User: The target is an HMA domain-containing protein from Flavobacteriaceae.

Target sequence: MKKLIIICLLIAPLSLSAQSEKNVKSNFEVNGNCEMCKKRIEKAALSVKGVKMVIWDIPSNIITVTHNTSKAPLRNIQKAIADVGHDTPLVKASDEVYNELPMCCLYERKIE

Starting nanobody, numbered sequentially along the chain: EVQLVESGGGLVQAGGSLRLSCVASGIIFPLTHAAWYRQPPGNERDWVATIKESNETIADSVKGRFTVSRDNAKNTLYLQMNSLEPEDTATYYCWDTRKFIWGQGTLVTVSS

The predicted pose of the binder on its target:
Amino acid sequence: MKKLIIICLLIAPLSLSAQSEKNVKSNFEVNGNCEMCKKRIEKAALSVKGVKMVIWDIPSNIITVTHNTSKAPLRNIQKAIADVGHDTPLVKASDEVYNELPMCCLYERKIE
Amino acid sequence: EVQLVESGGGLVQAGGSLRLSCVASGIIFPLTHAAWYRQPPGNERDWVATIKESNETIADSVKGRFTVSRDNAKNTLYLQMNSLEPEDTATYYCWDTRKFIWGQGTLVTVSS
């Protein structure tokens, strides 16, 4: 007599998806002076996959980003901004790129 | 050599208060452009408050509960945290935007 031992291996993937679909709002400082800086900063931040909305406030120098933290970690957003010449807390813009900014965009960086 | 050293963190019950300090060493001029950031466990570092010269800016999430101030004579930045909530649990960092220098952080744990 054949005993059918059907072990239904419910290999339910035990990877309960920790992947959040949620976007979060984060804030950080971005150095800059003017509307030209605002356009450059916001364009750079929006270019990062996973960033949904960006507002950089000129008077406070605080950027607000709405982003998916898995796709667009803050370091990646800050690197994109620094790569176009604007210092961020985690990534400093290179001197070369900073010095190529328009004169009205040359925010104060160093005090000796 | 310039260093930022945070202190004043610890364990506190919800509704309590803490005052964080950030002392700048090796600086001959005051901390004129400095900020507080916090990193909750498992999350990214997020902006809390900035002081630039005479202007103070506070993140919306803590406005009305947290106050930033500076004592130029002591070259010290303060963060007064009132009405603490468990969501305020984080490592708090001092940041000098001009010198691009982070402190080592001080842990704040708010128990419910």

Model: The structures and binding effects here all come from prediction, so they are presumably reasonable estimates, but none is a measurement.

User: The first trial is Phe100→Leu in the nanobody's CDR3. Phe100 rests against target Thr88, Pro89, Val91 and Lys92. What happens?

Model: The swap is predicted to weaken binding greatly, and no reliable complex emerges. Leucine is also hydrophobic, but may be too short to span this loop.

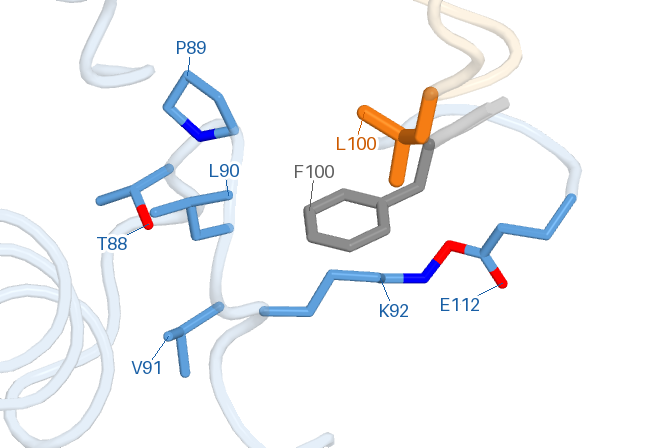
Phe100→Leu beside target Thr88, Pro89, Val91 and Lys92, with the old side chain gray, the new one orange and target residues blue. In every panel, a dashed line is a polar contact in that particular model; the description keeps to bonds found in a majority of the models.

User: What about Lys52→Gln in CDR2? The lysine forms a salt bridge with target Glu29 and hydrogen-bonds to target Asn61.

Model: That is a large predicted loss, with the binding position left uncertain. Glutamine can hydrogen-bond, but probably misses lysine's charge and reach.

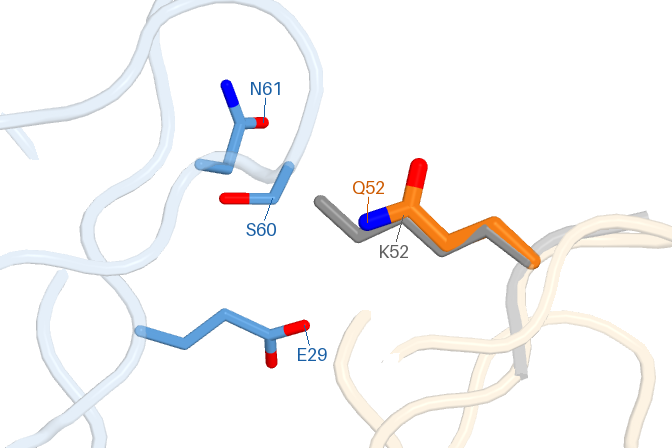
Lys52→Gln, overlaid on the baseline pose, near target Glu29, Ser60 and Asn61.

User: Next is Phe29→Trp + Thr50→Ile + Arg98→Leu. In CDR1, the nanobody's Phe29 has no stable contact. Its Thr50 hydrogen-bonds to target Glu29, while Arg98 pairs with target Glu108 and touches Ile111.

Model: Together they are predicted to impair binding severely, leaving no dependable pose. Removing polar partners of the target's glutamates could be responsible, but no swap can be singled out.

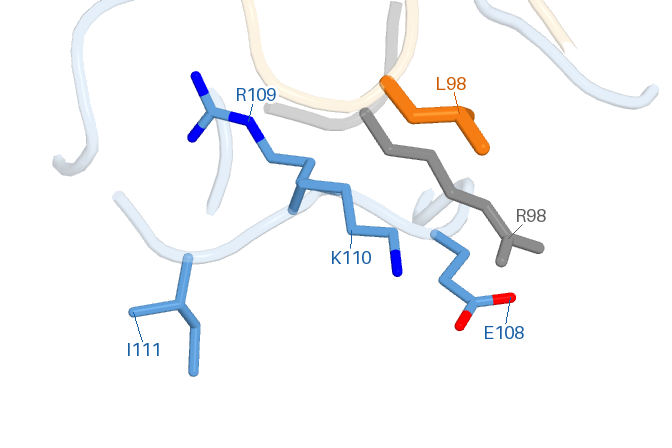
Arg98→Leu near target Glu108 and Ile111.

User: And Phe29→Ser alone, at that unengaged nanobody position?

Model: Predicted binding is essentially unchanged. Serine only grazes target Ile111, suggesting that the ring contributes little. The baseline stays.

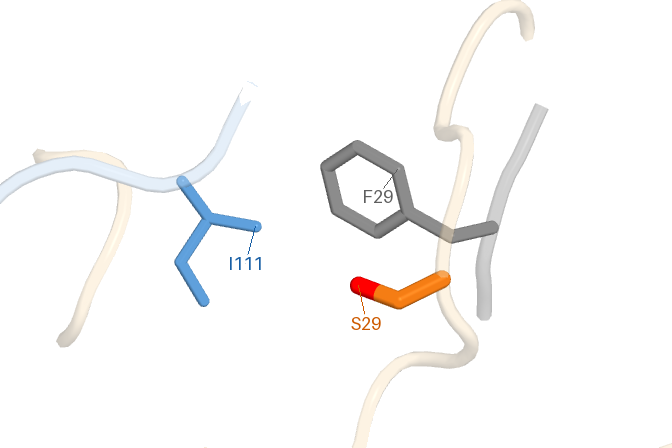
Phe29→Ser beside target Ile111.

User: Thr57 in CDR2 just brushes target Ser60. How does Thr57→Pro fare?

Model: It is predicted to make no real difference and is not kept. Proline settles against Ser60, while nanobody Lys52 trades its hydrogen bond to target Asn61 for one to Ser60's backbone, perhaps an even exchange.

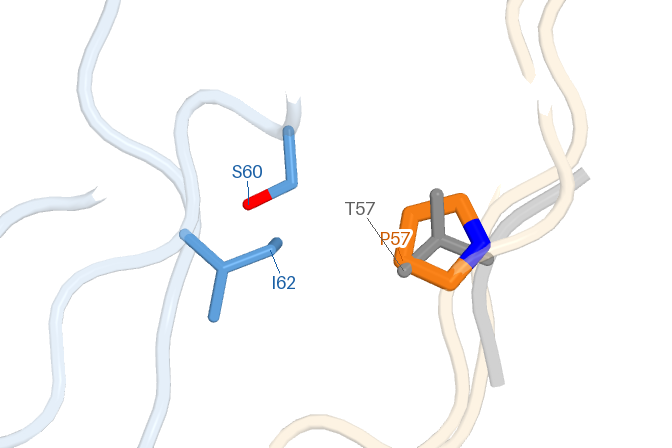
Thr57→Pro near target Ser60 and Ile62.

User: What about Thr57→Phe, from the same light contact with target Ser60?

Model: This is predicted to strengthen binding and becomes the baseline. The ring covers target Pro59 and Ser60, and nanobody Lys52 gains a hydrogen bond to Pro59's backbone. Nanobody Thr97 now touches target Glu29, though Arg98 leaves target Ile111. Aromatic rings pack well against proline, which may explain the gain.

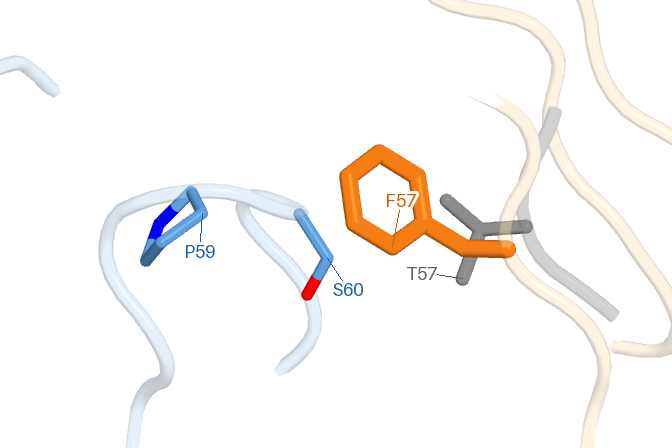
Thr57→Phe beside target Pro59 and Ser60.

User: Now Phe100→Val, where the ring contacts target Thr88, Pro89 and Lys92?

Model: The predicted loss is large, and the nanobody finds no convincing placement. Valine is shorter even than leucine, again suggesting a need for reach.

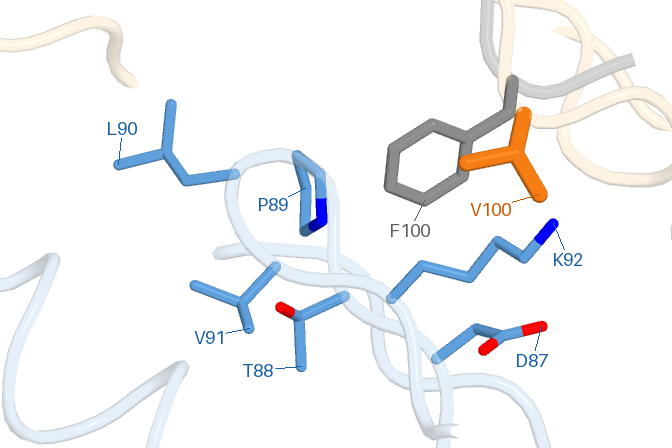
Phe100→Val near target Thr88, Pro89 and Lys92.

User: Lys52 now hydrogen-bonds to target Asn61 and the backbone of Pro59. What does Lys52→Phe do?

Model: It is predicted to weaken binding sharply, with no trustworthy pose. Phenylalanine's uncharged ring cannot donate those hydrogen bonds, which is a likely cause.

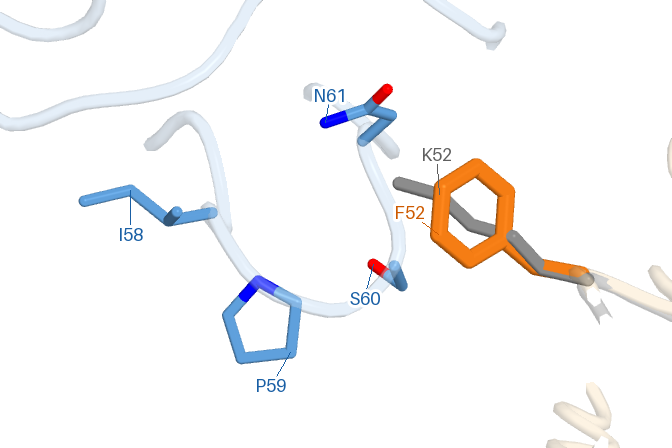
Lys52→Phe, overlaid on the baseline pose, near target Pro59, Ser60 and Asn61.

User: Ile101 in CDR3 has no lasting target contact. How about Ile101→Pro?

Model: That is predicted to impair binding. Proline makes no lasting contact either, but the interface shifts. Nanobody His33, Trp95 and Thr97 gain contacts with target Asn61, Glu29 and Asn31, respectively. Meanwhile, framework Glu44 and Asp46 lose hydrogen bonds to the target backbone at Leu74 and Asn27, and Lys52 loses its bond to Asn61. Proline's constrained backbone may reshape CDR3 and tilt the nanobody.

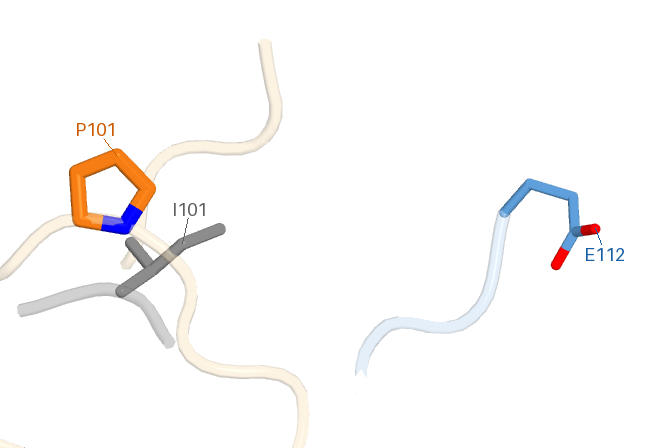
Ile101→Pro with target Glu112.

User: And Phe100→Arg, replacing the ring that lies against target Thr88, Pro89 and Lys92?

Model: It brings a large predicted gain and becomes the baseline. Arginine hydrogen-bonds to the backbone of Thr88 and Pro89 while still packing against Lys92, and nanobody Arg98 regains target Ile111. Arginine probably supplies the reach that leucine and valine lack, plus donors for backbone carbonyls that phenylalanine cannot offer.

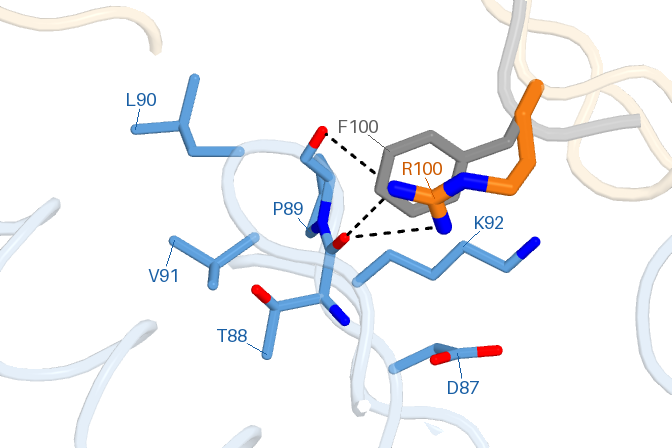
Phe100→Arg beside target Thr88, Pro89 and Lys92.

User: Phe57 covers target Pro59 and Ser60. What happens with Phe57→Leu?

Model: The swap is predicted to impair binding greatly. Leucine retains Ser60 but not Pro59. Nanobody Lys52 and Trp95 lose hydrogen bonds to target Pro59 and Glu29, although Glu44 picks up target Pro73. The flat ring may help seat the whole interface.

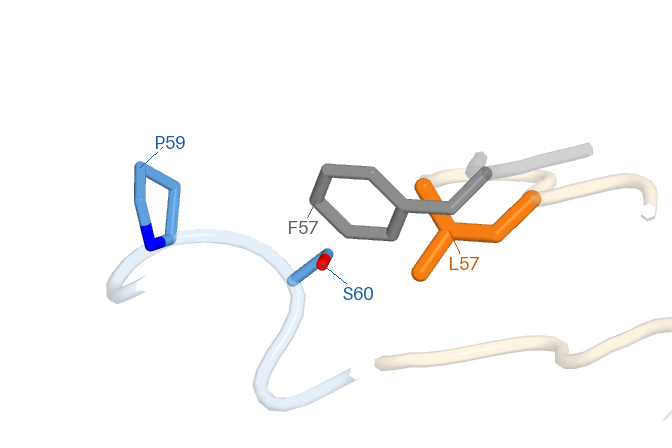
Phe57→Leu beside target Pro59 and Ser60.

User: What about Lys52→Tyr, where the lysine hydrogen-bonds to target Pro59's backbone?

Model: Another large predicted loss follows, without a credible pose. A hydroxyl on a rigid ring apparently cannot replace a flexible, charged amine.

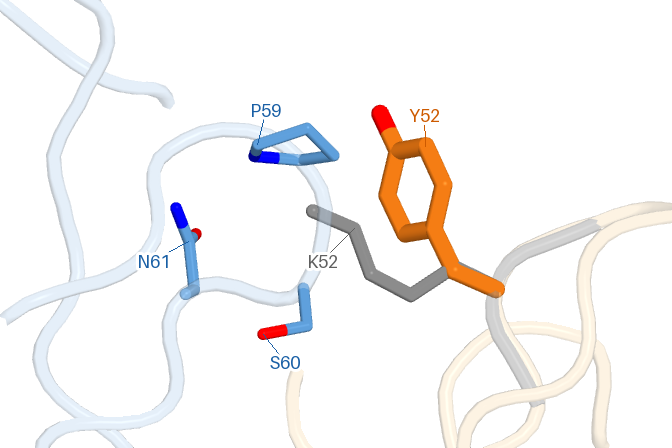
Lys52→Tyr, overlaid on the baseline pose, near target Pro59, Ser60 and Asn61.

User: Next is Lys52→Ser + Trp95→Tyr + Thr97→Tyr. Lys52 bonds to target Pro59's backbone. In CDR3, Trp95 and Thr97 hydrogen-bond to target Glu29, with Trp95 also against target Pro89.

Model: The combination is predicted to weaken binding drastically, and no clear pose remains. Losing the lysine might suffice, given the earlier trials, so the tyrosines cannot be judged separately.

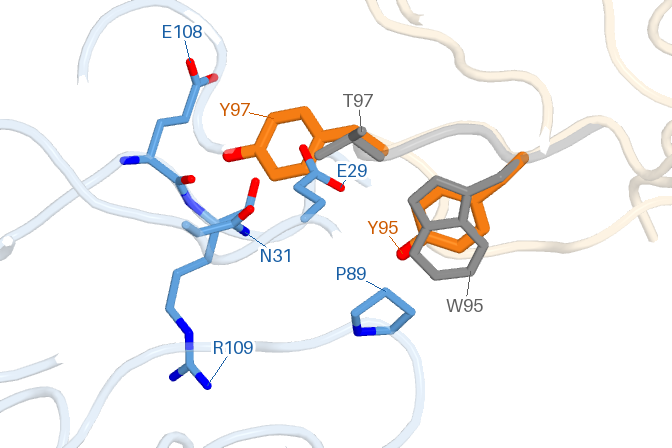
Trp95→Tyr + Thr97→Tyr, overlaid on the baseline pose, near target Glu29, Asn31 and Pro89.

User: How does Phe57→Asp fare, at the contact with target Pro59 and Ser60?

Model: It gives a large predicted loss and no reliable placement. A short carboxylate probably covers proline poorly and is costly to shield from water.

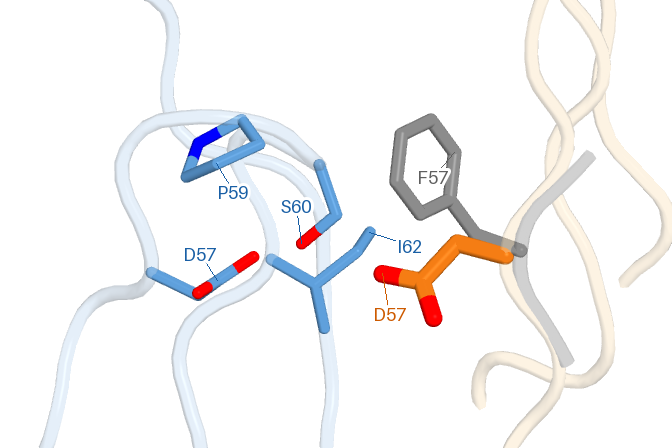
Phe57→Asp, overlaid on the baseline pose, near target Asp57, Pro59 and Ser60.

User: And Phe57→Met, against those same target residues?

Model: This too is predicted to impair binding severely, leaving the complex ill-defined. As with leucine, hydrophobicity alone seems insufficient.

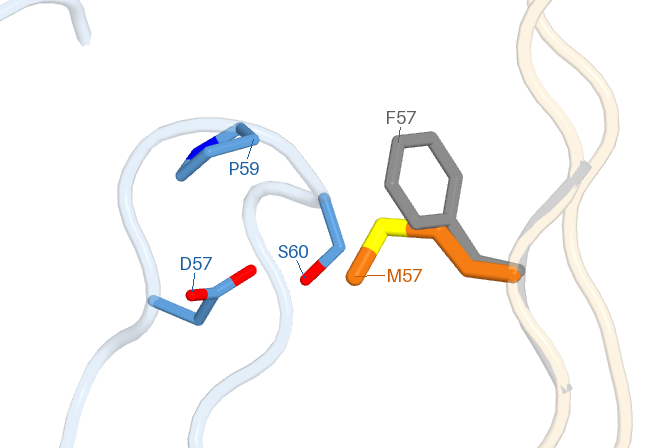
Phe57→Met, overlaid on the baseline pose, near target Pro59 and Ser60.

User: What about Phe57→His, again facing target Pro59 and Ser60?

Model: The predicted loss is large. Histidine touches both residues, but nanobody Lys52 loses its bond to Pro59's backbone. The smaller, more polar ring may support that arrangement poorly, though the contacts hardly explain so steep a drop.

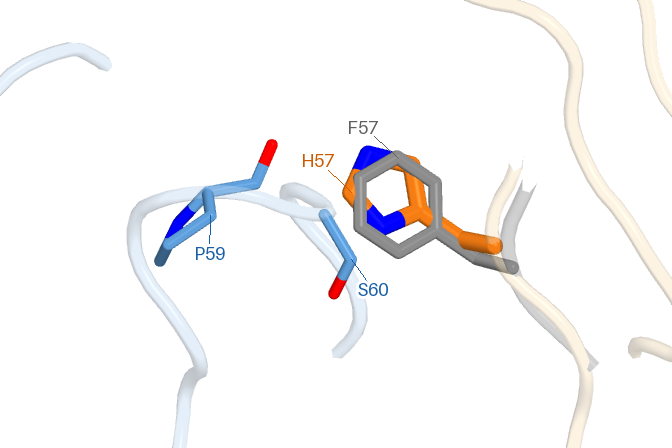
Phe57→His beside target Pro59 and Ser60.

User: Now His33→Arg + Asn55→Arg + Arg98→Ser. His33 in CDR1 and Asn55 in CDR2 make no stable contacts. Arg98 forms a salt bridge with target Glu108, and meets target Ile111 through packing and a backbone hydrogen bond.

Model: The set is predicted to improve binding and is kept. Arg33 forms a salt bridge with target Glu29 and hydrogen-bonds to target Asn31 and Asn61, against which both it and Lys52 now pack. Arg55 only skims target Pro59, and Ser98 retains just the packing with Ile111. Arg33's polar network plausibly outweighs the lost bonds, but no trial isolates it.

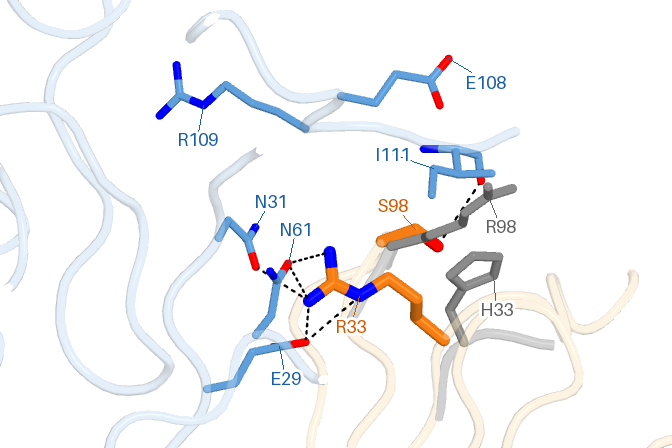
His33→Arg + Arg98→Ser near target Glu29, Asn31, Asn61, Glu108 and Ile111.

User: Which design is best overall, and what does this target want?

Model: The best carries His33→Arg + Asn55→Arg + Thr57→Phe + Arg98→Ser + Phe100→Arg, a large predicted gain over the start, with a confidently modelled interface.

Final sequence: EVQLVESGGGLVQAGGSLRLSCVASGIIFPLTRAAWYRQPPGNERDWVATIKESREFIADSVKGRFTVSRDNAKNTLYLQMNSLEPEDTATYYCWDTSKRIWGQGTLVTVSS

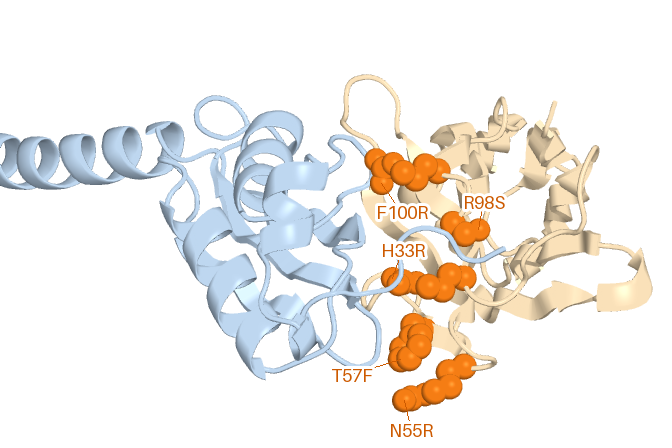
The final complex, with the target pale blue, the nanobody pale orange and side chains that differ from the start as orange spheres.

The predictions favor long, positively charged hydrogen-bond donors: nanobody Arg100 for the target backbone at Thr88 and Pro89, Lys52 for the backbone at Pro59, and probably Arg33 for Glu29, Asn31 and Asn61. They favor phenylalanine at nanobody position 57, over target Pro59 and Ser60.

Nanobody Trp95 and Thr97 also hydrogen-bond to target Glu29, while Trp95 and Trp102 flank target Pro89. Framework Tyr37, Glu44, Asp46 and Trp47 hold the target's Asn27–Glu29 strand and Leu74, though they are never varied.

In the nanobody, the predictions argue against replacing Lys52, placing shorter aliphatic side chains at 100, putting proline at 101, or exchanging Phe57 for leucine, methionine, aspartate or histidine.